Engineer: The target is a fungal N-terminal domain-containing protein from Fusarium.

Target sequence: MGCLSVAASCIAVIQAVDQTYKVISQFVRDCKEAKSDLASVSQELTTLTRTLTQLKDLVPDGSNFADSDLTNNTKRDIREIISSCLTVANDVNDVLSSYEGKLTALSWATKGKRKVATSKMLLETNRRALSLAVDTIALATAQHIKQDTSNILDDTTQMRGDIHHLVAKIRNLEEMVAEKDPNDPRTYMLMR

Starting minibinder: MTVEELYAELDEIYDEAKAAKRKIRATPPGSPEGRRRFRRLQALKREFLLIMRRFQRELQRES

Here is the predicted structure of the unmutated complex.
């Protein structure tokens, strides 16, 4: 696939978020000291997935961006938000993978907890921005408000590339982790 | 502004945006009032994004 629409980009992020959620769930089971701190991140990932699903349903592939009265600024804002969400999901995976199954209360209290708290705040604010973008799209449609959408380029070329790369990276991680424990799909989230 | 002050401002903008959404839903489709209220929602979204970029930049500088 050479190009991803905004809808396909949302699906890719939802998949990355779901995989990150699975890693968090396994981490909480392995280290009870992290349970409370990571619950907030899991909740934001769940809410983000729901919001991305709403956006995907509102903006069908390609032509509907042009027909949905979205402006170039709205498309650019959505692209930036989606890219930021992918970065944060990767950061969470990297932090949790760095412990290699040796999470201690001390390392969590000094390094892991702060990094996860920062990631939660990055996720939350990006999710709120996405919710506002979804609201403007839905309300424009419901209120029959047209915006100038002429010459709206599919400005997702870079975003499609970024998302495609992330999906490939996650699949490579899944294969590497499955070689360690092929009977536990959650293990491939922990190795990154 | 501090990270805490920026976050508080994001909360306030978000709450105003939710209120604006409710007001738009209460207006007839295609009305001038609905269009005016929709422009306010767009302005609140743009303000949220501006403050959010500052918040995230300051948050990551502290981390």
């Amino acid at each position: 696939m050479g190009c991803l629409s905004v809808a396909a980009s949302c699906i890719a992020v939802i998949q990355a978020v779901d995989q990150t959620y699975k890693v968090i769930s396994q981490f909480v089971r392995d280290c009870k000291e992290a349970k409370s701190d990571l619950a907030s991140v899991s909740q934001e990932l769940t809410t983000l997935t729901r919001t991305l699903t709403q956006l995907k349903d509102l903006v069908p592939d390609g032509s509907n961006f042009a027909d949905s009265d979205l402006t170039n600024n709205t498309k650019r804002d959505i692209r930036e938000i989606i890219s930021s969400c992918l970065t944060v999901a990767n950061d969470v995976n990297d932090v949790l993978s760095s412990y290699e199954g040796k999470l201690t209360a001390l390392s969590w209290a000094t390094k892991g907890k702060r990094k996860v708290a920062t990631s939660k705040m990055l996720l939350e604010t990006n999710r709120r921005a996405l919710s506002l973008a979804v609201d403007t799209i839905a309300l424009a449609t419901a209120q029959h408000i047209k915006q100038d959408t002429s010459n709206i380029l599919d400005d997702t070329t870079q975003m499609r590339g970024d998302i495609h790369h992330l999906v490939a990276k996650i699949r490579n991680l899944e294969e590497m982790v499955a070689e360690k424990d092929p009977n536990d799909p959650r293990t491939y989230m922990l190795m990154r | 502004m501090t990270v805490e002050e920026l976050y508080a401002e994001l909360d306030e903008i978000y709450d105003e945006a939710k209120a604006a959404k409710r007001k738009i839903r209460a207006t007839p489709p295609g009305s001038p009032e609905g269009r005016r209220r929709f422009r306010r929602l767009q302005a609140l979204k743009r303000e949220f994004l501006l403050i959010m970029r500052r918040f995230q930049r300051e948050l990551q500088r502290e981390s």

Structures and outcomes here are all computed, with nothing measured in a lab.

The first mutant is R25L+Q56H. Binder Arg25 rests on target Leu139, while Gln56 touches target Leu122 and hydrogen-bonds to Thr125. What would you anticipate for binding?

Analyst: Essentially no predicted change, so the starting design remains the parent. Both replacements keep those contacts, with histidine apparently taking over glutamine's hydrogen bond.

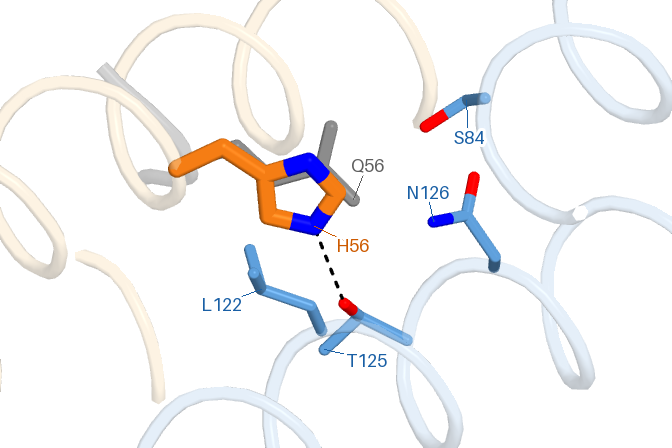
Q56H near target Leu122 and Thr125, with the old side chain gray, the new one orange and target residues blue. Here and below, any dashes link polar atoms that lie close in one sampled model; only those that persist from model to model count as bonds in the text.

Engineer: In L41E+F48L, binder Leu41 starts against target Thr136, and Phe48 against Arg128, Ala129 and Leu132. Better, worse or tie?

Analyst: Far worse in the prediction, with no reliable placement of the binder. Burying a charge or losing the ring could each be responsible.

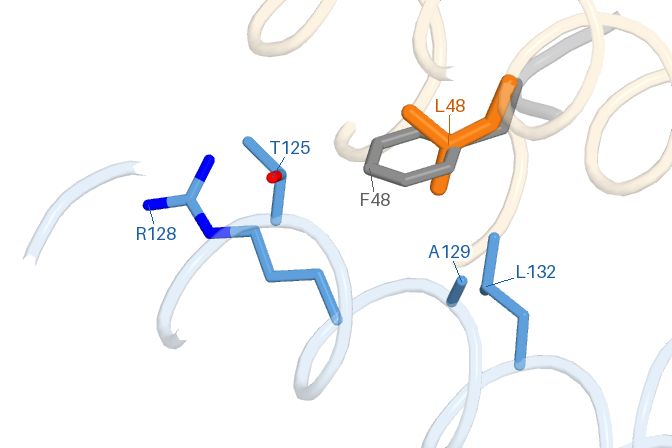
F48L, overlaid on the parent's pose, near target Arg128, Ala129 and Leu132.

Engineer: Next is Y14F+F48H+R53H. Binder Tyr14 and Phe48 both contact target Arg128 and Leu132, and Arg53 forms a salt bridge with target Glu80. Is predicted binding up, down or flat?

Analyst: Flat. Both new rings preserve the packing, and His53 hydrogen-bonds to Glu80. Ring shape may matter more here than exact chemistry.

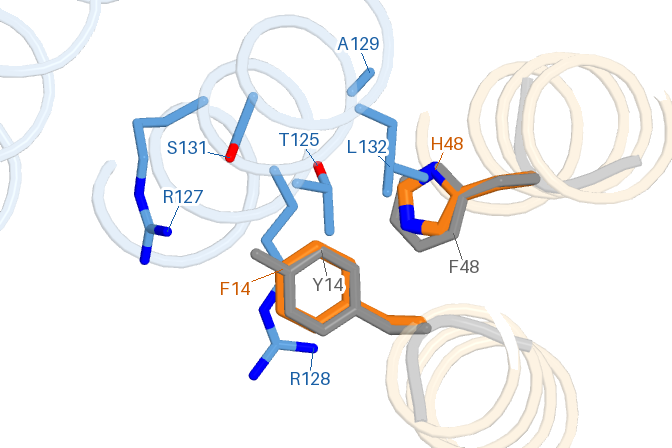
F48H and Y14F near target Arg128, Ala129 and Leu132.

Engineer: What verdict for Y7L+R53K? Binder Tyr7 lies against target Met121 and hydrogen-bonds to Glu124, while Arg53 pairs with Glu80.

Analyst: Neutral for predicted binding. Lys53 keeps the salt bridge. Leu7 makes no lasting contact, so the tyrosine seems dispensable.

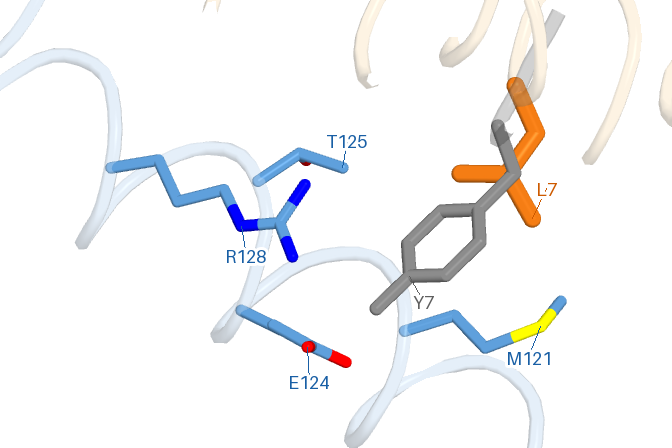
Y7L near target Met121 and Glu124.

Engineer: What would you expect from K45E+F48T? Binder Lys45 hydrogen-bonds to target Thr74 and touches Leu132 and Ala133, next to Phe48's patch.

Analyst: A predicted decline. Glu45 loses the hydrogen bond and sits near the target's negative Asp77, while Thr48 reaches only Ala129. Repulsion and thinner packing may both contribute.

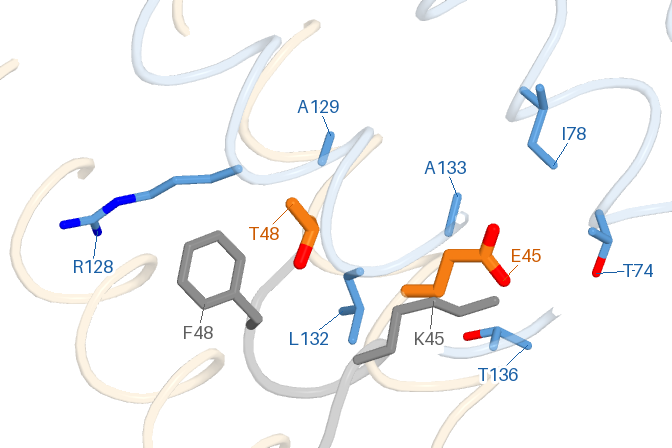
K45E and F48T near target Thr74, Ala129 and Leu132.

Engineer: K45T+F48A+Q56T changes those same binder positions, plus Gln56, the partner of target Leu122 and Thr125. How would you tag it?

Analyst: Far worse, as modelled, and the binder shifts. Thr45 retains only target Leu132, Ala48 scarcely reaches it, and Thr56 loses steady contact. These shorter side chains probably leave too much surface uncovered.

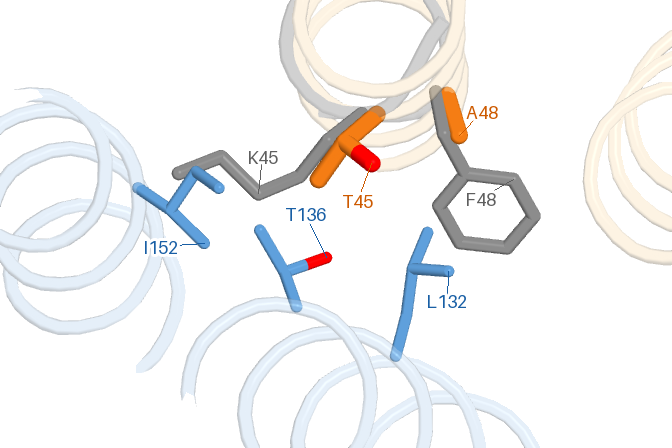
K45T and F48A near target Leu132 and Thr136, with the old binder overlaid on the new pose.

Engineer: For D11Y+A17V+L41I, binder Asp11 starts in a salt bridge with target Arg128, Ala17 grazes Leu132, and Leu41 meets Thr136. Up, down or flat?

Analyst: Computed binding is flat. Val17 packs against target Leu132, Ile41 switches to Leu139, and Tyr11 finds no stable partner. Either the salt bridge matters little or the new packing offsets its loss.

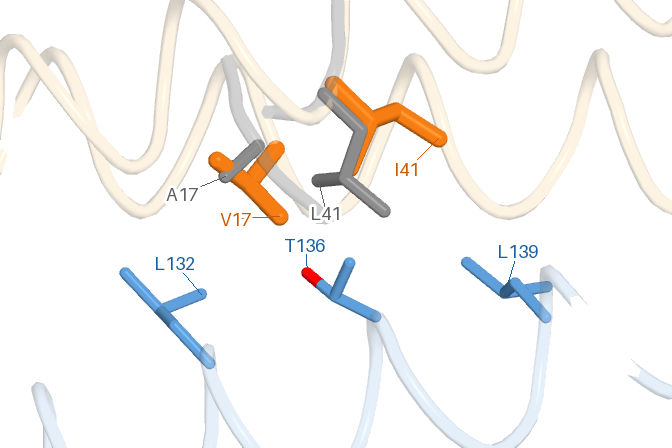
L41I and A17V near target Leu132, Thr136 and Leu139.

Engineer: And your verdict on A17M+L49Q? Binder Ala17 is just within reach of target Leu132, and Leu49 lies against Asp77 and Ile81.

Analyst: Unfavourable, as predicted binding falls. Met17 settles on Leu132, but Gln49 only brushes its partners, and binder Leu41 loses target Thr136. I suspect polar glutamine is a poor match for Ile81, though the swaps aren't separated.

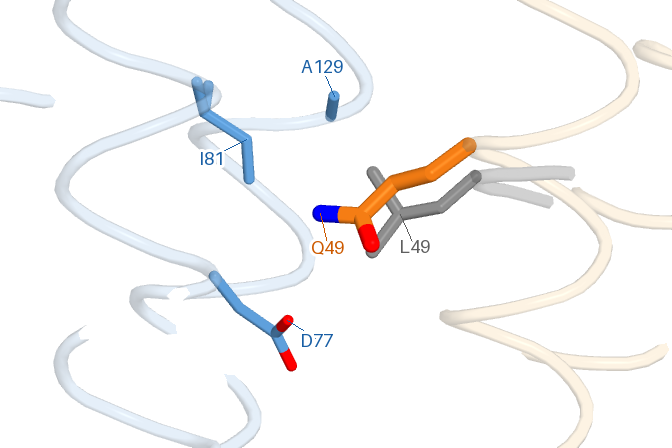
L49Q near target Asp77 and Ile81.

Engineer: What do you anticipate for L49I+F55Y+Q56H? Binder Leu49 contacts target Asp77 and Ile81, Phe55 covers Met121 and Thr125, and Gln56 meets Leu122 and Thr125.

Analyst: A predicted improvement, making this the new parent. Ile49 touches Asp77, while Tyr55 and His56 keep their predecessors' partners. Binder Tyr7 adds target Thr125, Ala17 adds Leu132, and Ser63 adds Arg114. The fit may be snugger overall, but no single swap can take the credit.

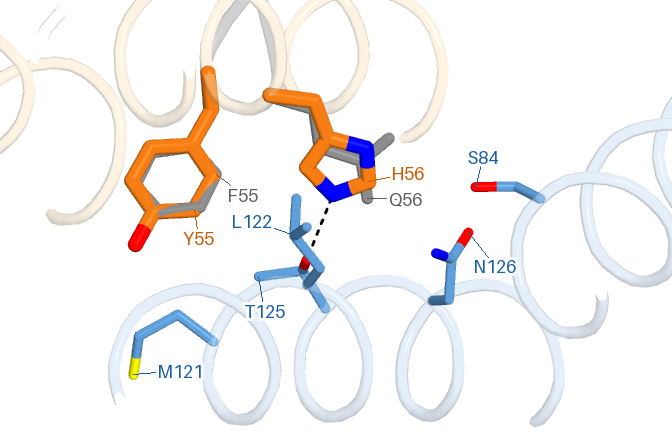
Q56H and F55Y near target Met121, Leu122 and Thr125.

Engineer: On that parent, tag L10Y+L41F+Q42M. Binder Leu10 skims target Thr125, Leu41 rests on Thr136, and Gln42 lightly touches Thr74, Thr136 and Gln147.

Analyst: A predicted tie. Tyr10 packs against target Thr125 and Arg128, Phe41 spreads across Leu132, Asp135, Thr136 and Leu139, and Met42 meets Thr136. Binder Tyr7, Phe38 and Lys45 give up contacts, so the bulk may just redistribute packing.

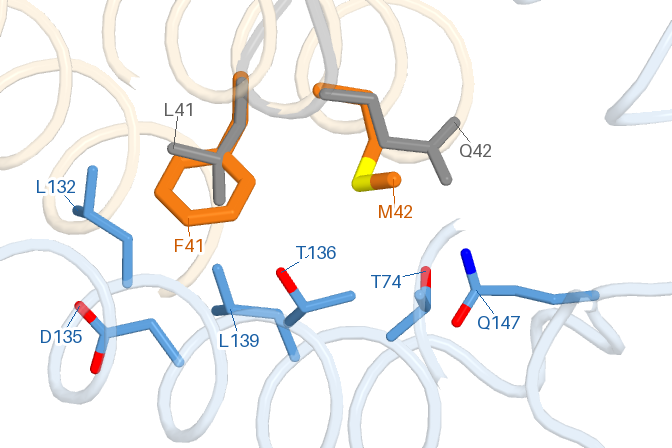
L41F and Q42M near target Leu132, Thr136 and Leu139, with the old binder overlaid on the new pose.

Engineer: Which way does D11Y+R53K+E62N go? Binder Asp11 and Arg53 pair with target Arg128 and Glu80 respectively, and Glu62 grazes Arg114.

Analyst: Flat, in the prediction. Lys53 holds its salt bridge and Asn62 stays peripheral. Tyr11 again lacks a partner, suggesting that the charge pair with Arg128 is optional.

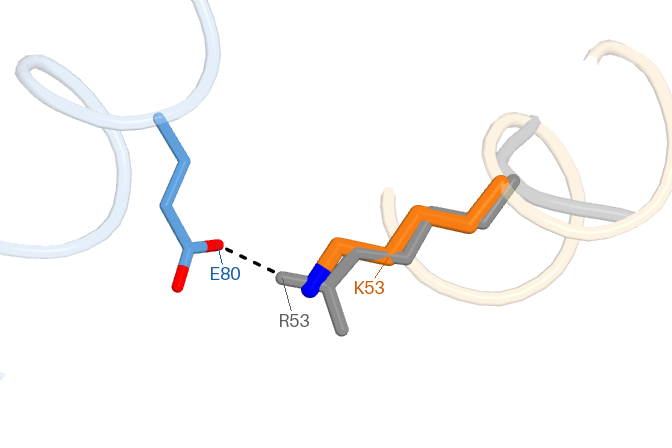
R53K near target Glu80.

Engineer: How do you judge Y14F+I24L+L59V? Binder Tyr14 touches target Arg128 and Leu132, Ile24 touches Leu139 and Gln143, and Leu59 touches Thr118 and Leu122.

Analyst: Neutral for modelled binding. Each replacement keeps those partners, and Leu24 makes a backbone hydrogen bond with Gln143. Similar hydrophobic side chains seem to serve equally well.

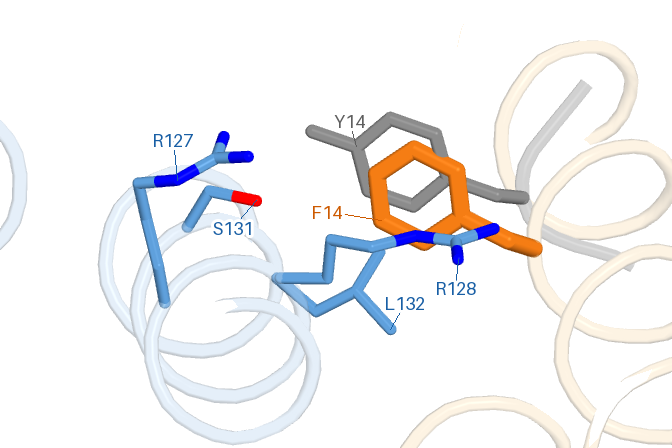
Y14F near target Arg128 and Leu132.

Engineer: Now D11N+P29L. Binder Asp11 pairs with target Arg128, and Pro29, in the loop, brushes Ala142, Gln143 and His144. What outcome do you expect?

Analyst: An improvement in predicted binding, so this becomes the parent. Asn11 hydrogen-bonds to Arg128, and Leu29 packs against Gln143. Binder Gly30 gains a backbone hydrogen bond to Gln143, and Arg53 replaces Lys45 in a salt bridge with target Asp77. A better-seated loop is plausible, though neither swap appears alone.

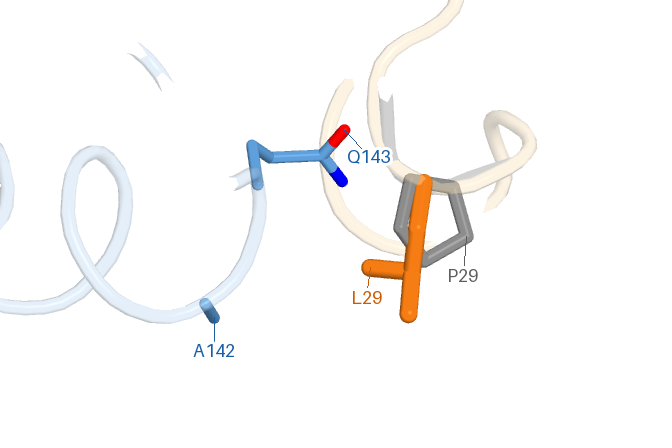
P29L near target Ala142 and Gln143, with the old binder overlaid on the new pose.

Engineer: With K45L+F48Y, binder Lys45 starts against target Thr74, Leu132 and Ala133, and Phe48 against Arg128, Ala129 and Leu132. Better, worse or tie?

Analyst: A computed tie, with a shifted pose. Leu45 keeps Leu132, while Tyr48 covers Ala129 and Leu132 and hydrogen-bonds to the target's Thr125 backbone. Such gains may offset lost contacts with target Gln143.

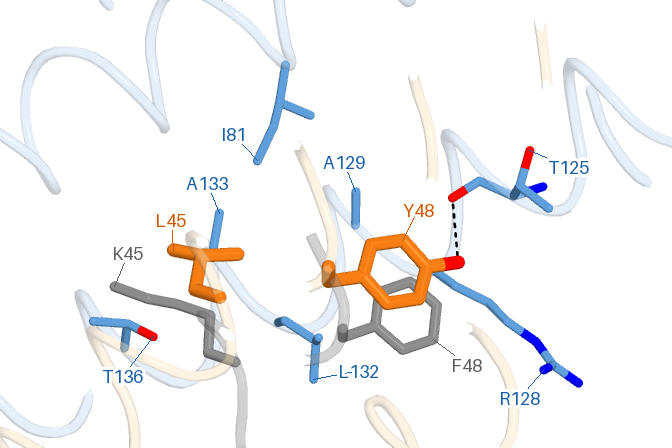
F48Y and K45L near target Thr125, Ala129 and Leu132.

Engineer: Does A17M+R25Y+K45L send binding up or down, or leave it flat? Binder Ala17 and Lys45 share target Leu132, Lys45 also bonds to Thr74, and Arg25 skims Leu139.

Analyst: It is predicted to stay flat, though the binder moves. Met17 and Leu45 rest on Leu132, and Tyr25 on Leu139. Lysine seems replaceable at 45, and Met17's tolerance here strengthens my suspicion of Gln49 earlier.

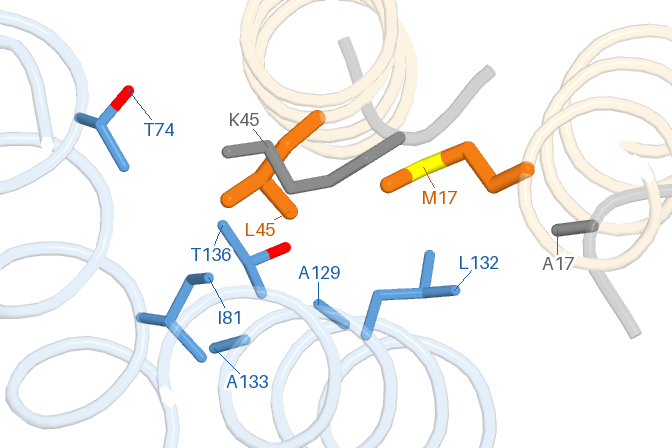
K45L and A17M near target Thr74, Leu132 and Ala133.

Engineer: What is your verdict on E16Q+G34S? Binder Glu16 has no regular partner, and Gly34 just reaches target Ile145.

Analyst: Neutral, as predicted. Gln16 remains unengaged and Ser34 grazes target Gln143. The pose shifts, which these marginal contacts don't explain.

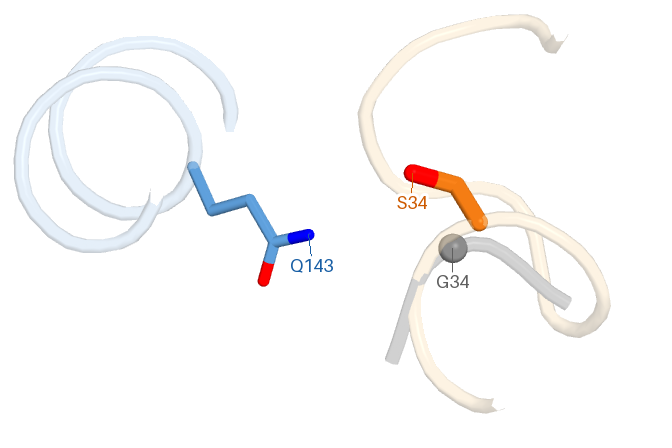
G34S near target Gln143.

Engineer: Which design comes out best?

Analyst: The parent carrying D11N+P29L+L49I+F55Y+Q56H. Its interface is confidently modelled, and it is predicted to bind far better than the start.

Final sequence: MTVEELYAELNEIYDEAKAAKRKIRATPLGSPEGRRRFRRLQALKREFILIMRRYHRELQRES

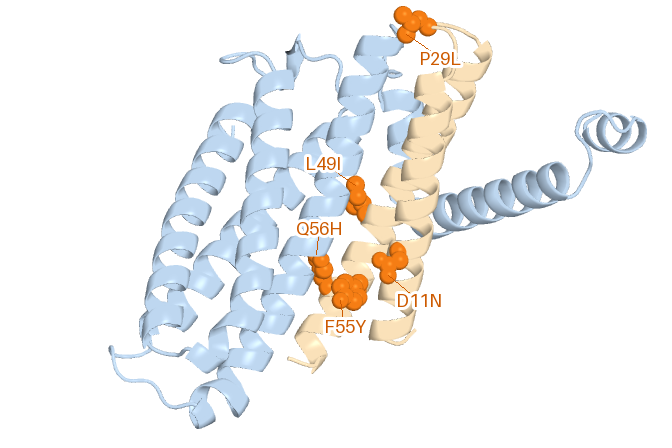
The final complex, with the target pale blue, the binder pale orange and side chains that differ from the start as orange spheres.

Engineer: So what does this target want from a binder?

Analyst: The predictions favour hydrophobic coverage along its helix from Thr118 to Gln143. They point to a ring at binder position 48, over target Ala129 and Leu132: phenylalanine, histidine and tyrosine are tolerated, while every mutant without one does worse, always alongside other swaps. Binder positions 41 and 49 appear to suit hydrophobic side chains, and 45 takes lysine or leucine. Binder Tyr14, Phe38, Met52 and Leu59 extend the packing, although 38 and 52 are never varied.

The favoured combination also has Tyr55 and His56 against target Thr125, Asn11 bonding to target Arg128, and Leu29 against target Gln143. At binder position 53, a positive charge or hydrogen-bond donor suits target Glu80. The predictions caution against acids at 41 or 45, glutamine at 49, and shrinking 45, 48 and 56 together, while extra bulk alone brings no evident gain.